A glutamine on one of the target's helices hydrogen bonds to the binder's backbone, right beside a stretch of hydrophobic surface. The target is a DUF262 domain-containing protein from Gammaproteobacteria, possibly just one domain of it, and the binder is a 64-residue minibinder. Every structure and every effect on binding here comes from a computer prediction, not a measurement.

Target sequence: MKINTTDPDLRTIFSRIHEGSLDLQPDFQRAEVWQLPKKKLLIDTILRGWQVPPVHVILNEDSYIQEVLDGQQRLSAIRDFMYNKFKINGLMEPIDDDIKELDGLTFDKLPQRIKNRFERYAIRVFEIVEYNQGEPGELFNRLNESLKLTSAEKRNAYVGDLRNQIKSLVDYMSDCGLDKHFLGFSNQR

Starting binder: GPEKEFKFILIDGAELEVIQSLNDKGEIQVKATYISDEKVESKFAKKGEKLEDFLLDFVLEQHQ

In silico complex, binder last:
């Protein structure tokens, strides 16, 4: 088993999906389960230039088509956005004034500079080649376990970022009249 | 009225729903619902909890 690593941009990834050289629905019965709000959140993440986790694909030995192993939901959300299937939610916290101005736009309605920046965003792709039967599935299982074991620093950073988000959401809800006195609202804010 | 509903997208991509409502005794209650690809979980805040601490602890519980 050999793994090739590339960092294609979204223009390239979309082109591969559109042309059928990257198959997001291989012969496995994997449903596209992300709801629209979660798809919108991924697009917001990309627009902020924040990291999107790497994806894993298998190169089919007979067809030379890439088949998604891990990252189907993320790639499907990007496909659907670039096909104009949904609008940006520009009102996500923390509020970004530039992204707020994109609220309600589809990909085709984006200002050209924003389209160009979106298309230049890179996602790391691990391509699995020269494998025996069962090796890609076992690698997928081990990668999931390794991420759980090696993500302590990522979890600590996530907890800090989550705390900051929760604080902003509580402030917003309080401004909208949620009863602070019932729940013992923090006096330190 | 006393009923309020809030929906947010968390940085992990999950939906957080926060609903203020009245219980059967006419008392205000707050319910949080966490909605991800793998699960939907709900929890009521305990009377006297700080909302910030309740929500943070509830969301972190979903990652264990």
């Amino acid at each position: 088993m050999k793994i090739n690593t590339t960092d294609p941009d979204l223009r390239t990834i979309f082109s591969r999906i559109h042309e059928g050289s990257l198959d997001l629905q291989p012969d496995f019965q994997r449903a596209e389960v992300w709801q629209l709000p979660k798809k919108k959140l991924l697009i917001d993440t990309i627009l902020r230039g924040w990291q999107v986790p790497p994806v894993h694909v298998i190169l089919n030995e007979d067809s030379y088509i890439q088949e998604v192993l891990d990252g189907q939901q993320r790639l499907s959300a990007i496909r659907d956005f670039m096909y104009n299937k949904f609008k940006i939610n520009g009102l996500m916290e923390p509020i970004d004034d530039d992204i707020k101005e994109l609220d309600g736009l589809t990909f085709d309605k984006l200002p050209q500079r924003i389209k160009n920046r979106f298309e230049r965003y890179a996602i790391r792709v691990f391509e699995i080649v020269e494998y025996n039967q069962g090796e890609p599935g076992e690698l997928f299982n081990r990668l999931n376990e390794s991420l759980k074991l090696t993500s302590a620093e990522k979890r600590n950073a996530y907890v800090g970022d989550l705390r900051n988000q929760i604080k902003s959401l509580v402030d917003y809800m309080s401004d909208c009249g949620l009863d602070k006195h019932f729940l013992g609202f923090s006096n330190q804010r | 009225g006393p009923e309020k509903e809030f929906k947010f997208i968390l940085i992990d991509g999950a939906e957080l729903e926060v609903i203020q409502s009245l219980n059967d005794k006419g008392e205000i209650q707050v319910k949080a619902t966490y909605i991800s690809d793998e699960k939907v979980e709900s929890k009521f805040a305990k009377k006297g909890e700080k909302l910030e601490d309740f929500l943070l602890d509830f969301v972190l519980e979903q990652h264990q």

That glutamine is the target's Gln165. The binder meets the surface around it mainly with its first strand, the following loop and its helix. Each mutant alters the binder and is compared with the working design, the best one so far.

## Mutant 1

Q: Binder Val30, on the third strand, touches target Leu183. Loop residue Gly48 grazes Leu183 and Gly184, and helix residue Val59 rests against target Leu162. What follows from Val30 to Phe, Gly48 to Leu and Val59 to Met?

A: The mutant is predicted to bind worse, and the starting design stays. No reliable pose emerges. All three residues grow, so crowding is plausible, but none can be singled out.

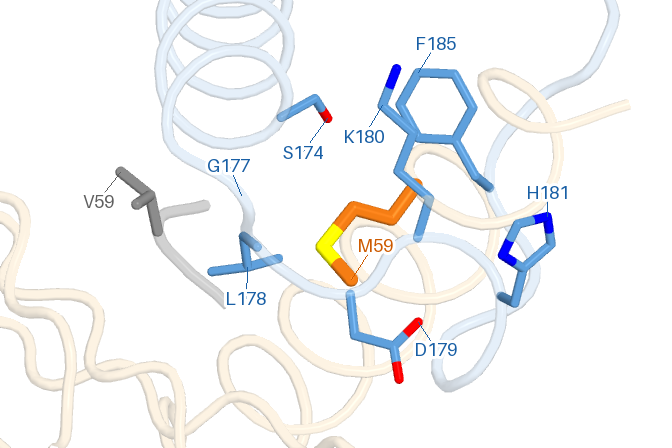
Val59 to Met, overlaid on the earlier pose, with the old side chain gray, the new one orange and target residues, including Leu178 and Phe185, blue. Only one of the repeated predictions is pictured each time, with dashes for its possible hydrogen bonds; the discussion ignores those that don't recur across predictions.

## Mutant 2

Q: On the binder's first strand, Ile9 touches target Leu41, and its backbone hydrogen bonds to Gln165. What does Ile9 to Met do?

A: Binding is predicted to improve, and this becomes the working design. Met9 keeps the hydrogen bond and reaches target Trp34, Leu42 and Pro53. Its longer, flexible side chain probably enters a hydrophobic recess that branched isoleucine cannot. Elsewhere, binder Leu51 gains contacts with target Leu178 and Lys180, while Leu60 loses target Leu162 and His63 loses its hydrogen bond to target Tyr158.

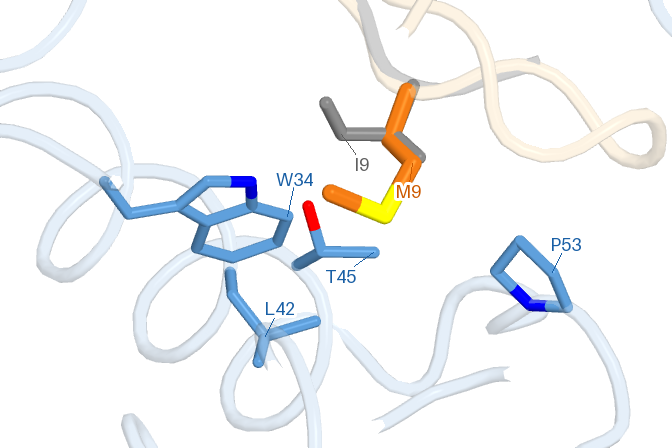
Ile9 to Met among target Trp34, Leu42, Thr45 and Pro53.

## Mutant 3

Q: Binder loop residue Ile11 lies against target Gln51, Asp161, Leu162 and Gln165, also bonding to Gln165 through its backbone. On the binder's helix, Glu52 touches target Lys167 and Leu55 touches target Ile166. How do Ile11 to Ser, Glu52 to Ile and Leu55 to Val fare?

A: This is expected to be a much weaker binder, with no dependable pose, and it is dropped. Shrinking two hydrophobic side chains and removing an acid beside a lysine could each contribute.

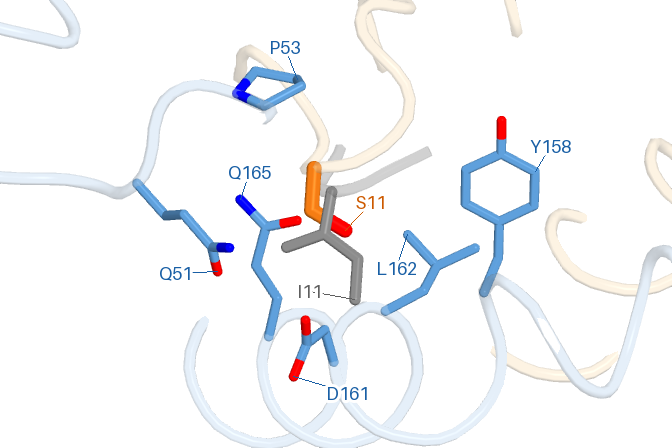
Ile11 to Ser near target Gln51, Asp161, Leu162 and Gln165.

## Mutant 4

Q: With binder Ile11 still beside target Gln165 and Glu52 against target Lys167, what about Ile11 to Thr and Glu52 to Arg?

A: The pair is predicted to bind far worse and is set aside, its pose uncertain. Threonine keeps isoleucine's branching but is smaller and polar, while arginine would put a positive charge near Lys167. Either could be responsible.

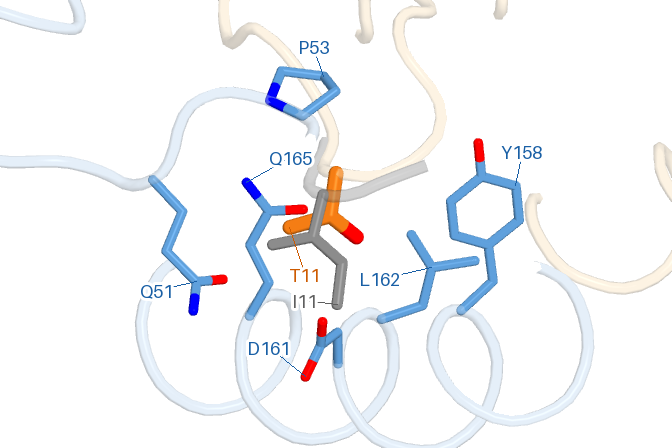
Ile11 to Thr near target Pro53, Leu162 and Gln165.

## Mutant 5

Q: Binder Phe8, on the first strand, nestles against target Trp50, Leu169, Tyr172 and Met173. Leu16, on the second, brushes target Ile166, and Glu52 meets target Lys167. What comes of Phe8 to Val, Leu16 to His and Glu52 to Ala?

A: Much weaker binding is expected, so the working design stands. The mutant cannot be placed with confidence. Valine probably leaves the ring's hydrophobic pocket underfilled, although the other two mutations may share the blame.

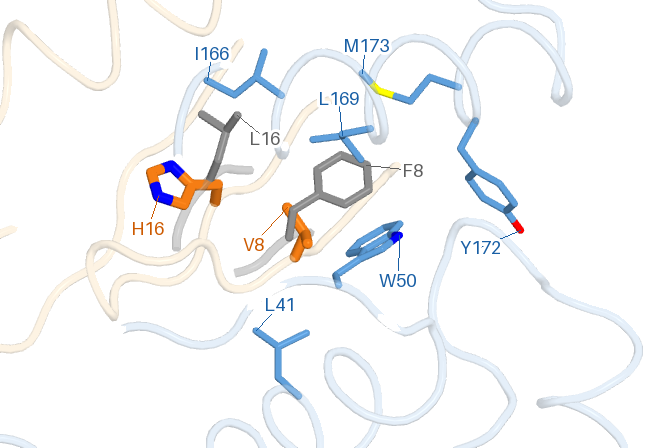
Phe8 to Val and Leu16 to His, with target Trp50, Ile166, Leu169, Tyr172 and Met173.

## Mutant 6

Q: In the working design, binder loop residue Gly48 forms a backbone-to-backbone hydrogen bond with target Leu183. What is the effect of Gly48 to Met?

A: On its own, this mutation is predicted to make binding far worse, and it is discarded. Without a trustworthy pose the cause is a guess: the loop may need glycine's backbone freedom, or lack room for a side chain. That would also fit the earlier result with leucine here.

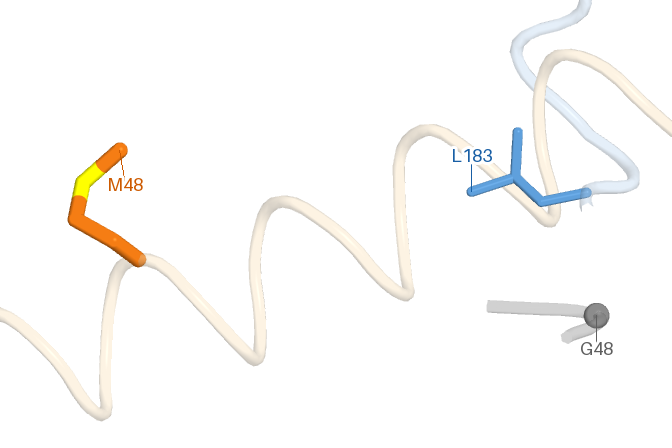
Gly48 to Met beside target Leu183, overlaid on the earlier pose.

## Mutant 7

Q: Early in the binder's first strand, Lys4 touches target Gly177 and Glu5 skims target Glu93. What happens with Lys4 to Ile and Glu5 to Ile?

A: The mutant is expected to be a weaker binder and is not kept. Ile5 settles against Glu93, but Ile4 has no stable partner. Binder Leu51 loses target Leu178, while Leu60 and His63 recover their lost contacts. Lysine's reach may matter at position 4, though this pair cannot establish that.

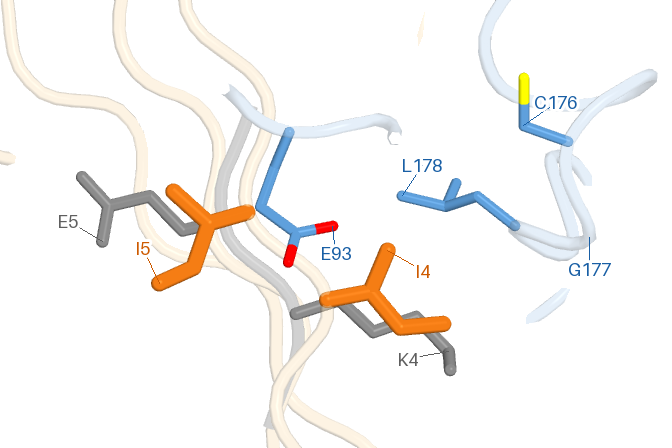
Lys4 to Ile and Glu5 to Ile, with target Glu93, Cys176 and Gly177.

## Mutant 8

Q: Binder Leu10, on the first strand, makes only light contact with target Pro53, Gln165, Ile166 and Leu169. What does Leu10 to Gln do?

A: It is predicted to bind much worse, with no clear pose, so leucine stays. The light contacts alone do not explain so large an effect. A polar amide may be costly in these mostly nonpolar surroundings, or leucine may support the binder's own fold.

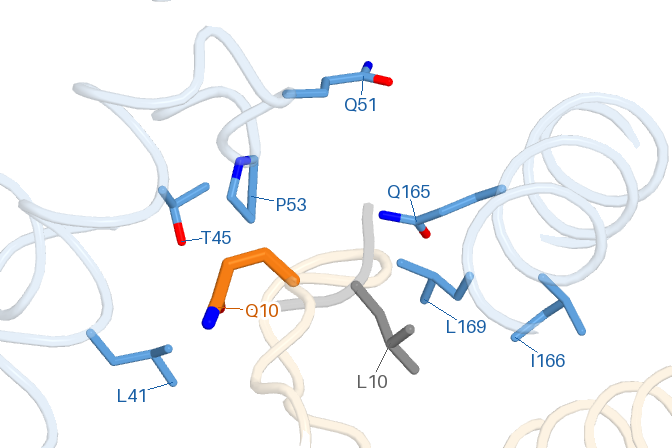
Leu10 to Gln, overlaid on the earlier pose, near target Pro53, Gln165, Ile166 and Leu169.

## Mutant 9

Q: Binder Val30 and Gly48 both meet target Leu183, and Glu52 meets target Lys167. How do Val30 to Ile, Gly48 to Ser and Glu52 to Tyr compare?

A: Predicted binding is worse and the pose unresolved, so none is kept. Losing Gly48 is a reasonable suspect, given the result with methionine. Every mutant lacking Glu52 has also done poorly, but always with other mutations present.

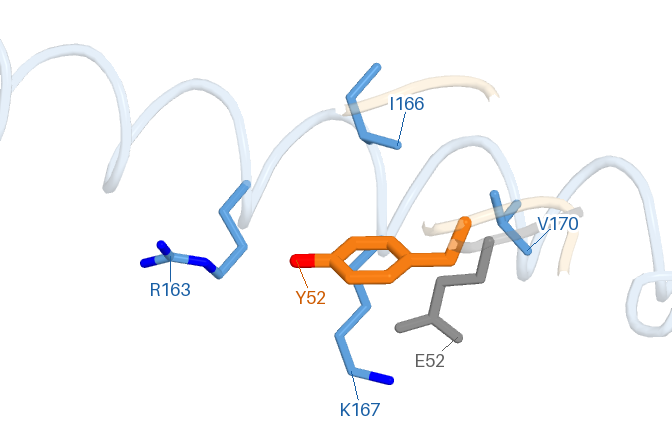
Glu52 to Tyr near target Arg163, Ile166, Lys167 and Val170.

## Mutant 10

Q: Binder Ile11 contacts target Gln51, Asp161, Leu162 and Gln165. Ala14, on the second strand, has no lasting partner, and helix residue Leu56 touches target Leu162 and Arg163. What results from Ile11 to Leu, Ala14 to Asp and Leu56 to Ile?

A: This is expected to be a stronger binder, and all three mutations enter the working design. Leu11 gives up Leu162 but keeps the other contacts, including the backbone bond to Gln165. Ile56 trades Leu162 for Ile166, as does binder Val59. Asp14 has no steady partner, though neighboring Gly13 now bonds through its backbone to target Lys38, and Met9 adds target Leu41.

The gain may come from a subtle repacking that no single mutation can claim. Unlike serine and threonine, leucine preserves the hydrophobic bulk at position 11.

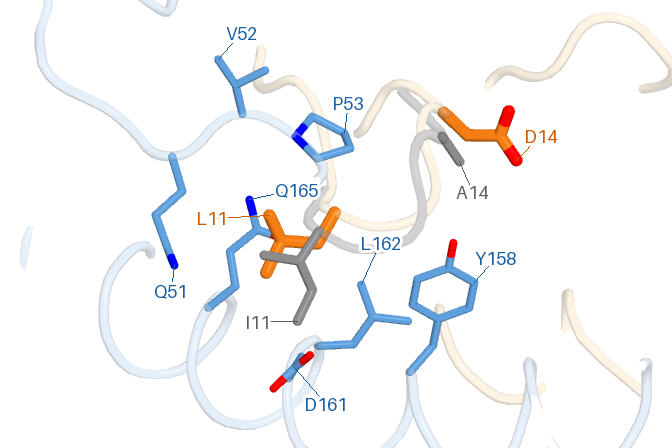
Ile11 to Leu and Ala14 to Asp, with target Gln51, Pro53, Asp161 and Gln165.

## Mutant 11

Q: Binder Ile56 now sits against target Arg163 and Ile166. What about Ile56 to Val?

A: The mutant is predicted to bind about equally well, and Ile56 stays. Valine keeps both contacts, suggesting that isoleucine's extra carbon adds little. Binder Glu27 and Ile28 pick up target Phe185 without evident benefit.

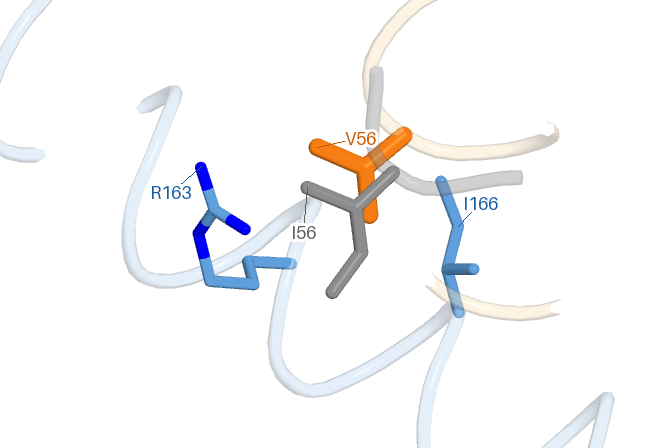
Ile56 to Val beside target Arg163 and Ile166.

## Mutant 12

Q: On the binder's first strand, Glu5 touches target Glu93 and Lys7 touches target Leu41. What do Glu5 to Thr and Lys7 to Asn do?

A: Together they are predicted to bind better, and both are carried forward. Thr5 still touches Glu93. Asn7 leaves Leu41 and hydrogen bonds to the backbone of Glu93 through both its own backbone and its side chain. These bonds probably secure the strand to the target's loop, and removing an acid next to Glu93 may help too.

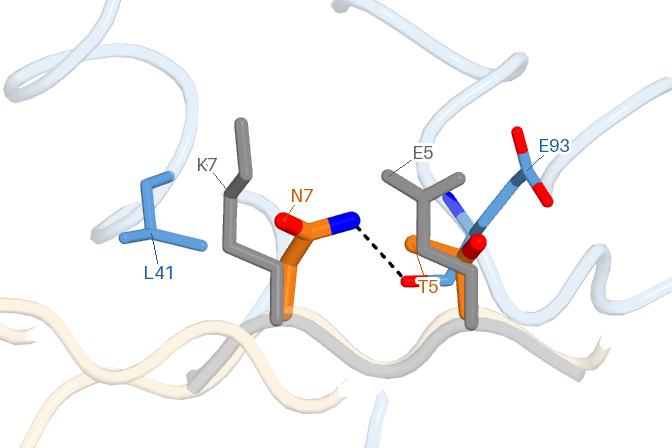
Glu5 to Thr and Lys7 to Asn, with target Leu41 and Glu93.

## Mutant 13

Q: At the end of the binder's helix, His63 only grazes target Arg155 and Leu162. How does His63 to Asn fare?

A: Little change in binding is expected, and histidine remains. Asn63 touches target Ala152 and hydrogen bonds to Arg155 and Asn156, while binder Glu27 gains target Phe185. Hydrogen bonds at an exposed edge may do little more than replace bonds to water.

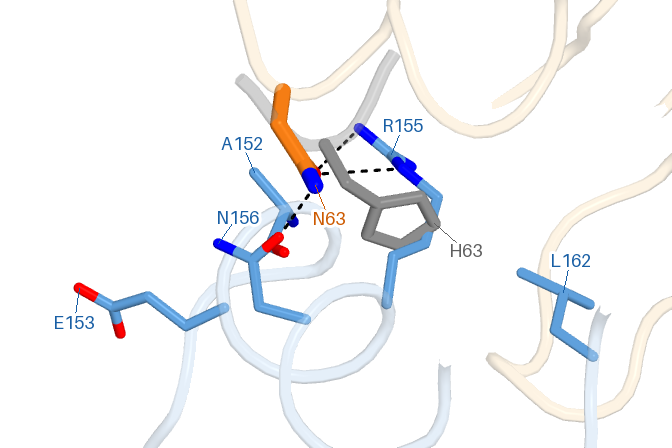
His63 to Asn near target Ala152, Arg155 and Asn156.

## Mutant 14

Q: Binder Val18, on the second strand, rests against target Met173. What follows from Val18 to Phe?

A: A weaker binder is expected, so valine stays. Phe18 still touches Met173, but binder Leu51 loses its contacts with target Leu178 and Lys180, including a backbone hydrogen bond. The bulky ring probably nudges that target loop away from the binder.

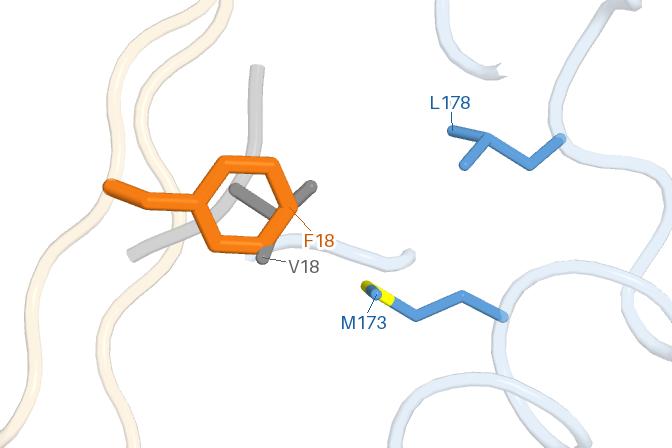
Val18 to Phe beside target Met173 and Leu178.

## Mutant 15

Q: Binder Glu17, also on the second strand, makes no consistent contact with the target. What does Glu17 to Lys do?

A: It is predicted to bind better and becomes the working design. Lys17 has no steady target partner either, so contacts do not explain the gain. Reversing the charge might benefit the binder's fold or its longer-range electrostatics.

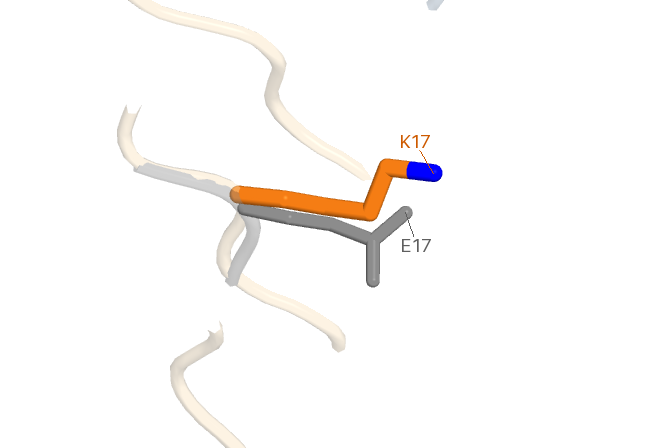
Glu17 to Lys, with no target residue close enough to be drawn.

## Mutant 16

Q: Binder Thr5 lies against target Glu93. What is the effect of Thr5 to Ala?

A: Predicted binding is essentially unchanged, and Thr5 is retained. Alanine still touches Glu93, although binder Glu15 loses contact with target Lys38. Threonine's hydroxyl and branching therefore seem dispensable.

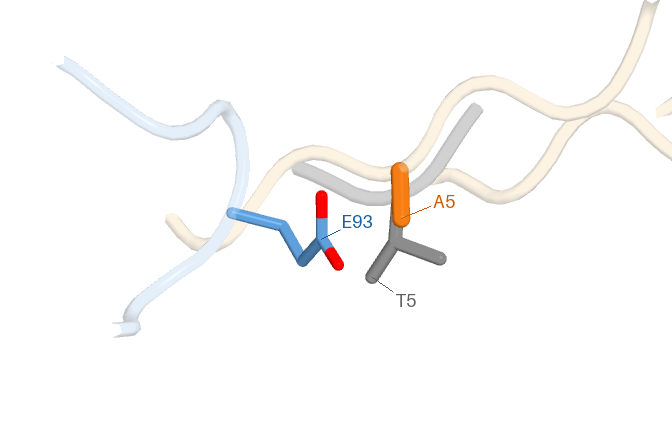
Thr5 to Ala beside target Glu93.

## What the target favors

The best design is mutant 15. It carries Glu5 to Thr, Lys7 to Asn, Ile9 to Met, Ile11 to Leu, Ala14 to Asp, Glu17 to Lys and Leu56 to Ile. It is predicted to bind far better than the starting design, with a confidently modelled interface.

Final binder: GPEKTFNFMLLDGDELKVIQSLNDKGEIQVKATYISDEKVESKFAKKGEKLEDFLIDFVLEQHQ

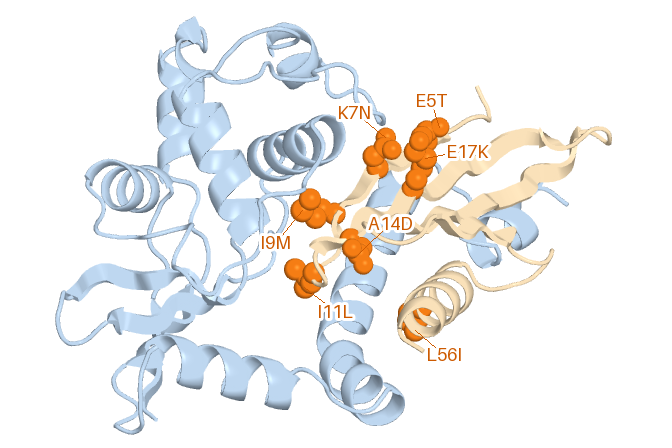
The whole final complex, with the target pale blue, the binder pale orange and side chains that differ from the start as orange spheres.

The predictions favor a first strand and loop that combine backbone hydrogen bonds with hydrophobic side chains. Binder Asn7 bonds to target Glu93, and the backbones of positions 9 and 11 bond to target Gln165. Aromatic Phe6 and Phe8 cover target Tyr172 and Met173, and flexible Met9 reaches target Trp34, Leu42 and Pro53. Positions 10 and 11 appear to need bulky nonpolar residues such as leucine. Nearby, binder Asp14 and Asp37 form salt bridges with target Lys38 in the final model, though neither is tested alone.

On the binder's helix, Leu51 covers target Val170 and Leu178, isoleucine or valine at 56 meets target Arg163 and Ile166, and Glu52 lies against target Lys167. Away from the interface, lysine is preferred to glutamate at 17, while positions 5 and 63 tolerate some change.

The predictions argue most directly against replacing Gly48, making position 10 polar or putting a large ring at 18. With less certainty, since these come from combined mutations, they also discourage shrinking Phe8, placing a small polar residue at 11, and giving up Lys4 or Glu52.